# Fitting a minibinder to a mixed surface on an oligoribonuclease

A binder for this site had to cover exposed leucine, proline and aromatic side chains while finding partners for the charges and backbone groups around them. Burying greasy surface generally helps association, but burying an unpaired charge is costly. The target was a probable oligoribonuclease from Pancrustacea, and the binder was a 67-residue miniprotein.

Target sequence: MSTSKSGADDETDLVWMDLEMTGLDVDTDKILEVSCIITDKDLNIKSEGPCFAINYPEDVYKNMNEWCIKHHNESGLIDRCRSSDVTPDKAGDLVMSYLQKNIPKGKCPLAGSSVYMDRLFIRKYMSPVNEYLHYRIVDVSTIKELAKRWYPDIAKAAPRKVFAHRSLDDIMESIQELKYYKEHLFK

Starting binder: MTIEEFAEMLAEKAKAKLLERLKEGTSDQAMVEGKYTDENGEVWTVSALIVYRAKTGEFFLFIAILQ

A model of the two together, with the target as the first chain:
Amino acid sequence: MSTSKSGADDETDLVWMDLEMTGLDVDTDKILEVSCIITDKDLNIKSEGPCFAINYPEDVYKNMNEWCIKHHNESGLIDRCRSSDVTPDKAGDLVMSYLQKNIPKGKCPLAGSSVYMDRLFIRKYMSPVNEYLHYRIVDVSTIKELAKRWYPDIAKAAPRKVFAHRSLDDIMESIQELKYYKEHLFK
Amino acid sequence: MTIEEFAEMLAEKAKAKLLERLKEGTSDQAMVEGKYTDENGEVWTVSALIVYRAKTGEFFLFIAILQ
């Protein structure tokens, strides 16, 4: 039989999430795709979590604005949503199962770029996930905004983002950007 | 049957479903789900989600077990 390990290291882990949505209005918009990854405090990947598109009735896709319709169709996201076996109700269960396996309840912050928006959608559509995460966030966009103001040469030299069509790729780019800031802004 | 054997069965079904979708070009993911009753009579929902990552040619399997 195995012994349970309890460690302060798990409490400093970061839960990276990226969501694709029908738009940015949490009151009317829906989550279309979810990806999640857990890193340690030094931004090394500890565990890759599920990545999935979410199935909806057709009117959800038709109600998006023209920009969203074009971009999500170009990436193939809408087709993946149409064929997905993951319902909105099930999406939170998949993420919860992943978190429960890997981190202690209530201790690990949500991380990402502009992740406050993701947090709003998680709170609305995946309330158990919201409560499982620490209430604080680690938002790479905040660090980016400070770097632009206080260290503009460092900010200009940050790795250029390649436009990604998948939420998992966006997470990887955000992790790399924060690694860059860790190395150049924090001593 | 153990819950691990049950999950493996669901994973095999999910992979078969995914392979058909890849052949059709309709999706790079599939999920199957089932209920498992353990020796104590407790019921668990087991989901097998599988994703194909074209960039690496690898399948990624995620098993969710929830009560």

All structures and outcomes here were computed, and none was checked by experiment. Each step introduced mutations into the running best binder and was judged against it.

## The binder's sheet against the target's helix

The first step was I63A, in the binder's third strand, where I63 hydrogen-bonded through its backbone to target K101. In the prediction, I63A appeared to compromise binding. Alanine kept that bond, but binder L49 lost its packing on target P50, and binder L66 on target S97. The isoleucine side chain may have helped position the sheet.

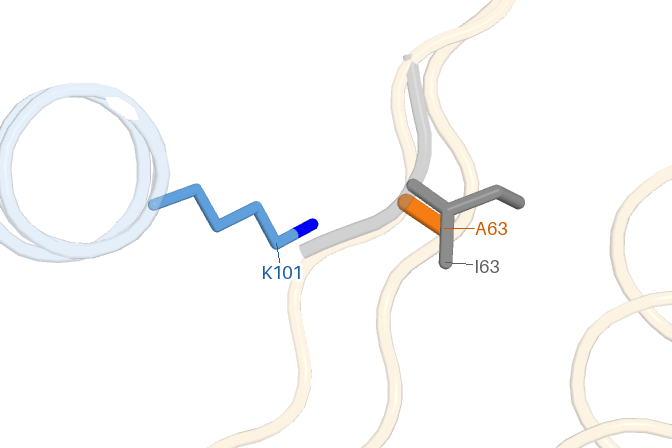
I63A near target K101, with the old side chain in gray, the new one in orange and target residues in blue. Dashes in these pictures mark polar contacts in a single prediction; the description keeps to bonds found in a majority of the models.

The next step paired S47I with F62Y. S47, in the second strand, only grazed target K90 and L94, while F62 lay against target P50, L94, S97 and Y98. Relative to the running best, the pair seemed to disfavor the modelled complex. I47 reached target L94, and Y62 added hydrogen bonds to target S97 and nearby backbone. However, binder M31, L49 and L66 each lost some packing, which may have outweighed those gains.

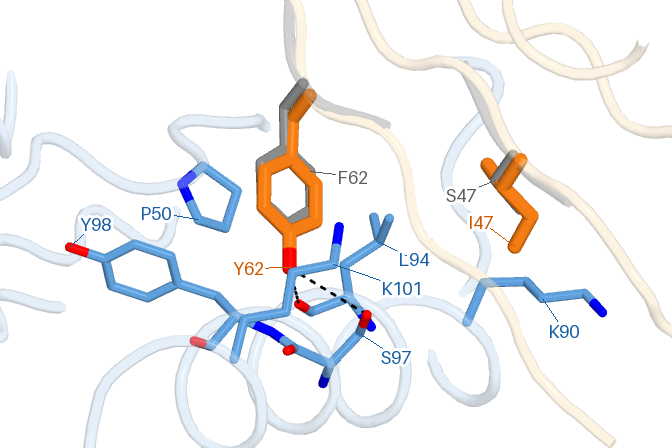
F62Y and S47I with target P50, L94, S97 and Y98.

## The first strand and the target's F52 and D85

Q29R came with F60H. Q29 rested on target F52 and hydrogen-bonded to target S84 and the A53 backbone, while F60, in the third strand, covered target E48 and G49. With these mutations, predicted affinity fell sharply. The complex could not be modelled reliably, so no contacts explained the drop.

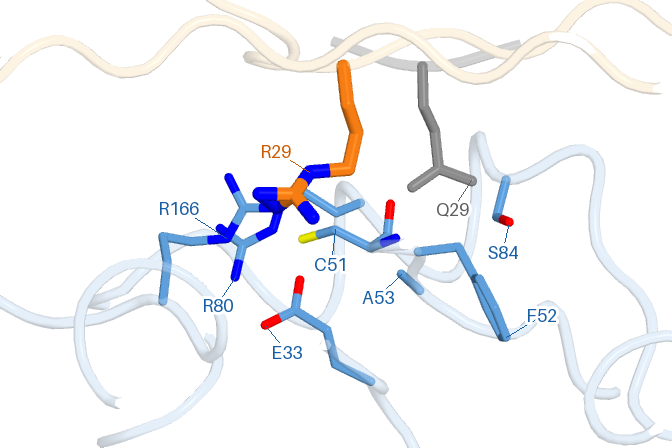
Q29R with target C51, F52, A53, S84 and R166.

A30W and M31W followed. A30 skimmed target D85, while M31 made a backbone hydrogen bond to it and packed against target D85, V86 and L94. This variant was expected to bind far less tightly than the running best. No dependable binding geometry emerged. Adjacent tryptophans may simply have been too bulky to accommodate.

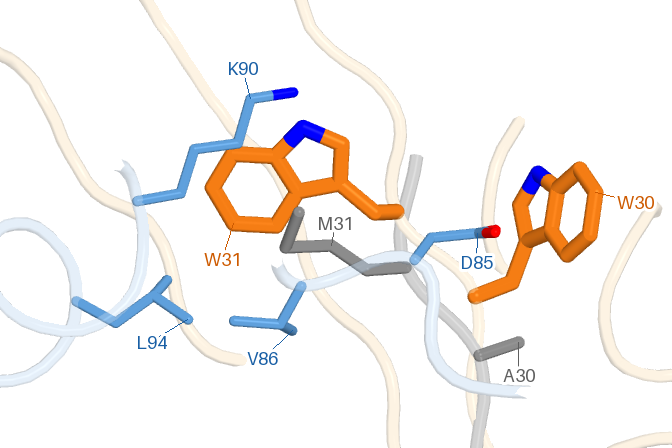
M31W and A30W beside target D85, V86, K90 and L94.

R21K was then combined with Q29S. R21, on the binder's helix, formed a salt bridge with target D85 and a hydrogen bond to the target S83 backbone, while Q29 still lay on target F52. Versus the running best, the variant was predicted to be an about equally good binder, and it was not kept. Lysine preserved both of arginine's interactions, whereas serine only brushed target C51 and F52. New packing by binder K17, L49 and V51 may have offset the losses.

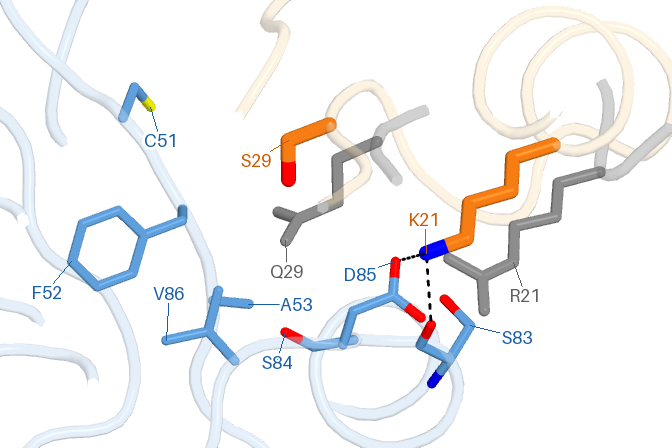
Q29S and R21K with target C51, F52, S83 and D85.

## Across the face of the sheet

The following step joined L49K to K55Y. L49, in the second strand, packed against target P50 and F52, and the loop residue K55 paired with target D169. Against the target, the variant performed far worse than the running best in the prediction. Its placement was uncertain. Putting a charge on a nonpolar patch and removing a salt bridge were both plausible costs.

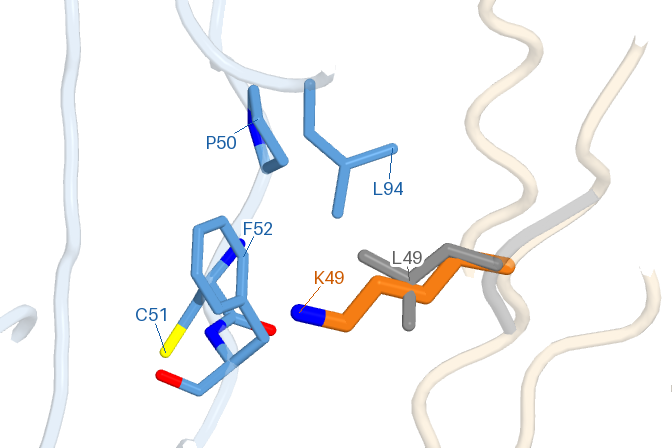
L49K, laid onto the earlier design's pose, near target P50, F52 and L94.

V51Q changed a second-strand valine that scarcely reached target C51. In the prediction, V51Q appeared to boost binding, and it entered the running best. Glutamine packed against target C51, and binder R53 gained packing on target L168, although binder Q29 lost its bond to target S84. The longer side chain probably spanned a gap that valine had left open.

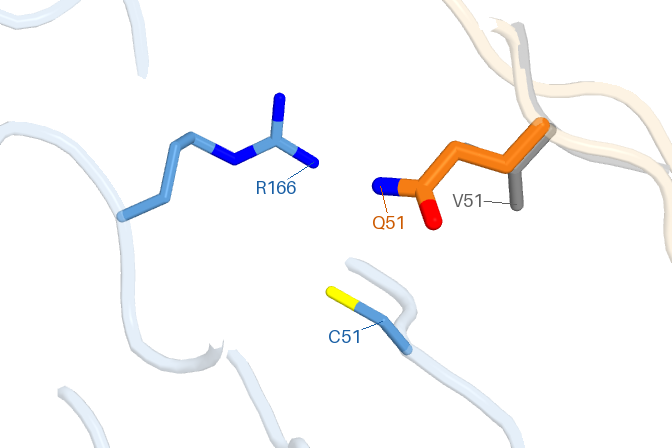
V51Q with target C51 and R166.

M31Y revisited the methionine lying against target D85, V86 and L94. Relative to the running best, it seemed to disfavor the modelled complex. Tyrosine kept those contacts and added target K90, so the contacts did not explain the loss. A rigid ring may have fitted less comfortably than flexible methionine, consistent with the earlier tryptophan variant.

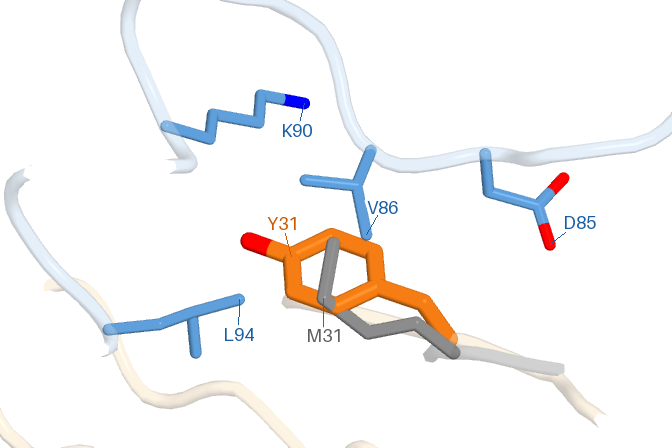
M31Y among target D85, V86, K90 and L94.

F60L and A64V both altered the third strand. F60 covered target E48 and G49, while A64 made only glancing contact with target L94 and S97. With this pair, predicted affinity rose, and both mutations were carried forward. V64 packed against target D93 and L94, whereas L60 hardly touched target E48. Binder L49 shifted from target P50 to L94, and binder Q29 and R53 found the backbone of target C51 and G49, respectively, as some older hydrogen bonds disappeared. The sheet probably settled more snugly, though neither mutation could be credited alone.

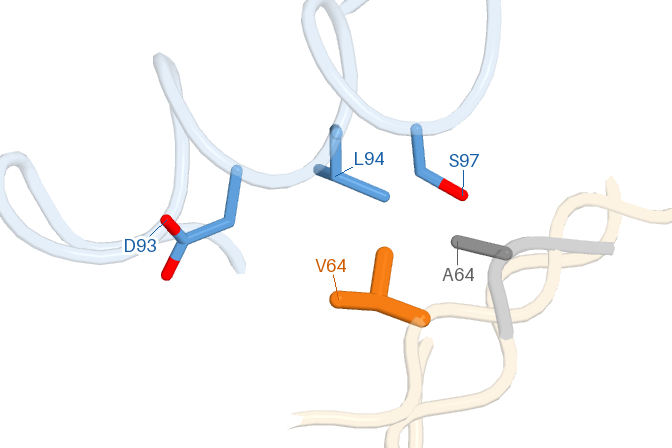
A64V with target D93, L94 and S97.

## The target's L94 and its charged surroundings

R21S was tried with L49H. R21 held its salt bridge to target D85, and L49 now lay on target L94. The variant was expected to bind less tightly than the running best. Histidine still reached target L94, but serine had no lasting contact, and binder Q29 and M31 lost packing. The missing charge pair, the more polar ring, or both could have been responsible.

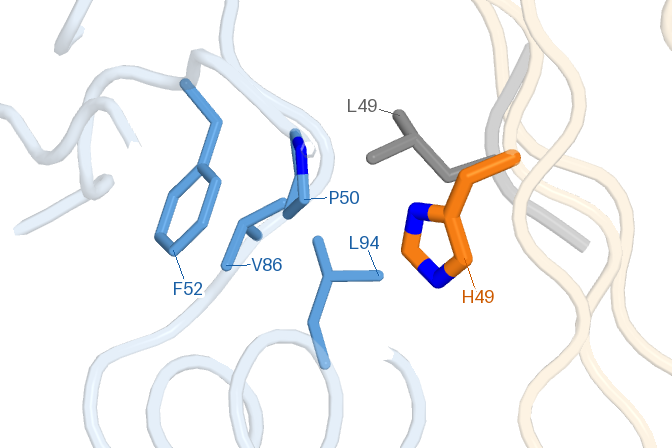
L49H with target P50, F52, V86 and L94.

E33R and L49M came next. E33, in the first strand, formed a salt bridge with target K90, and L49 rested on target L94. Versus the running best, the variant was predicted to be a much weaker binder. No trustworthy arrangement was found. Placing arginine opposite lysine suggested repulsion, but methionine's share of the effect was unknown.

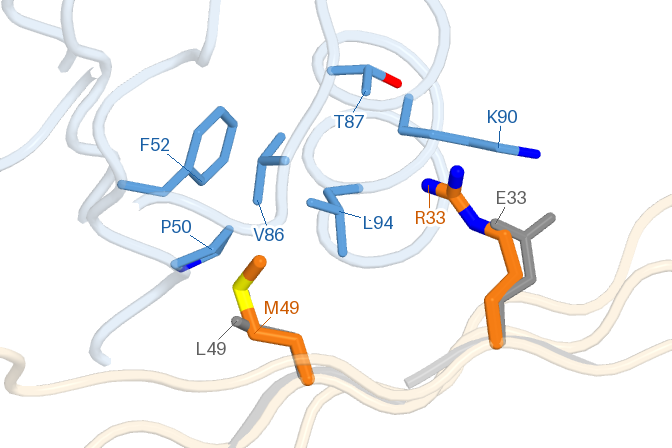
L49M and E33R, laid onto the earlier design's pose, near target F52, K90 and L94.

S47D was paired with K55R. By now S47 had no persistent target contact, and K55 only just reached target D169. Against the target, the variant performed better in the prediction and became the running best. D47 packed against target K90 and formed a salt bridge with it, while R55 paired with target E48. Both positions had acquired an oppositely charged partner, a likely source of their joint gain.

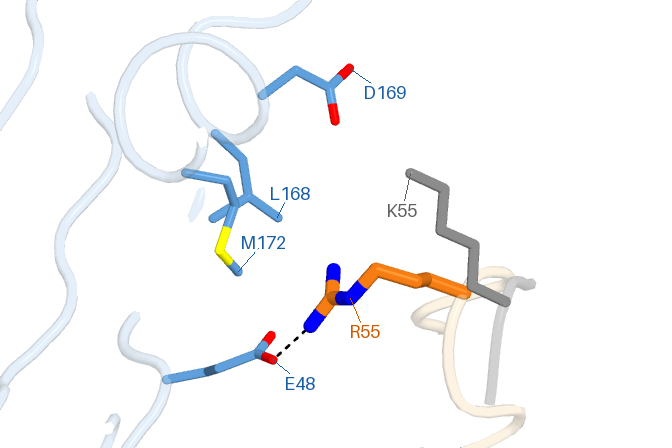
K55R with target E48, L168, D169 and M172.

L49W enlarged the leucine that sat on target L94. In the prediction, L49W appeared to compromise binding. Tryptophan spread across target P50, F52 and L94, but binder M31 lost target L94 and binder I63 lost its backbone bond to target K101. Leucine's particular shape probably suited its neighbors, and every variant replacing it had fared worse.

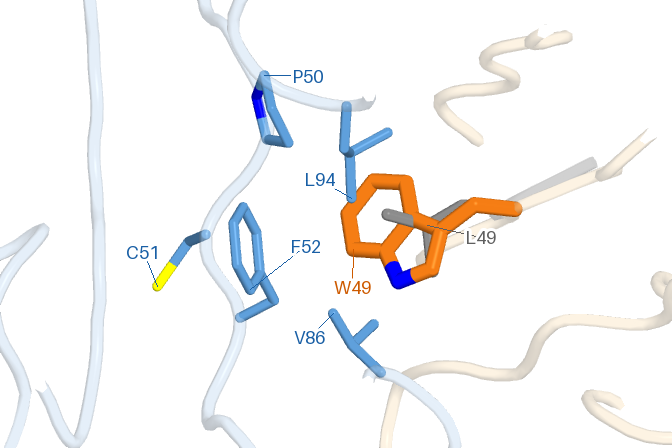
L49W with target P50, F52, V86 and L94.

D28Q and Q29I changed the entry to the first strand. D28 formed a salt bridge with target R166, while Q29 lay on target F52 and hydrogen-bonded to the target C51 backbone. Relative to the running best, the pair seemed to strongly disfavor the modelled complex. Isoleucine retained the packing but not the bond, and glutamine barely reached target R166. Since the earlier Q29S variant had been tolerated, the lost charge was a reasonable but unproven suspect.

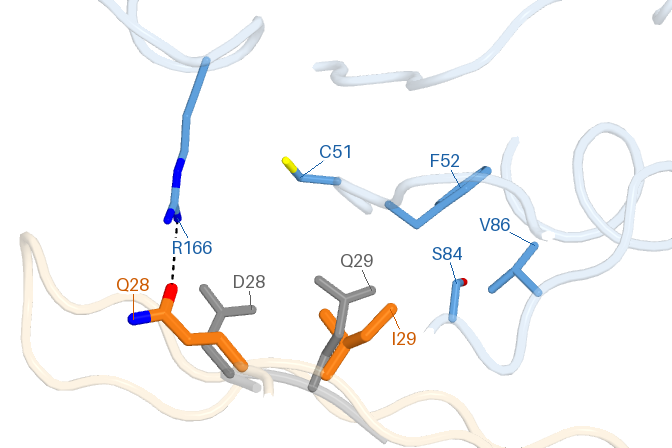
Q29I and D28Q with target C51, F52 and R166.

E33D shortened the acid paired with target K90. With E33D, predicted affinity stayed about where it was, and glutamate was retained. Aspartate made the same salt bridge, suggesting that charge mattered more than length here.

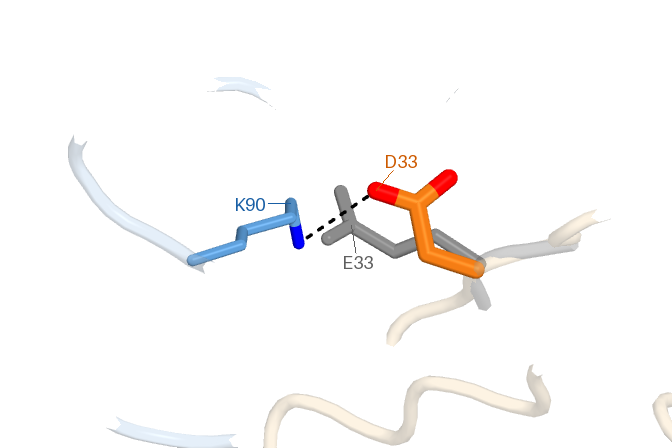
E33D beside target K90.

## The assembled interface

The best design carried S47D, V51Q, K55R, F60L and A64V. It was predicted to bind far better than the starting design, with a confidently modelled interface.

Final binder: MTIEEFAEMLAEKAKAKLLERLKEGTSDQAMVEGKYTDENGEVWTVDALIQYRARTGEFLLFIVILQ

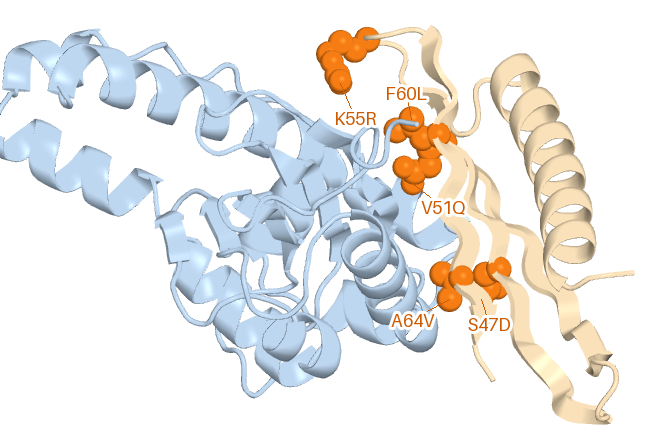
The final complex, with the target in pale blue, the binder in pale orange and the side chains that differ from the start as orange spheres.

## What this target wants from a binder

The predictions favored moderately sized nonpolar side chains around target L94, supplied by binder M31, L49 and V64, with binder F62 covering target P50 and Y98. Glutamine at binder position 51 suited target C51, whose backbone it also hydrogen-bonded in the final model. Isoleucine was preferred to alanine at binder position 63, despite bonding through its backbone.

Around this center, the predictions favored complementary charges. Binder D47 and an acid at position 33 faced target K90, and binder D28 faced target R166. Binder K17 and a basic residue at position 21 met target D85, while binder R53 and R55 met target E48. Much of this evidence came from paired mutations, so individual contributions remained uncertain.

The predictions argued against large aromatic rings at binder positions 31 and 49, and against variants that removed or reversed established charge pairs. Extra contacts at a mutated residue were no guarantee of a predicted gain, especially when neighboring residues lost their own.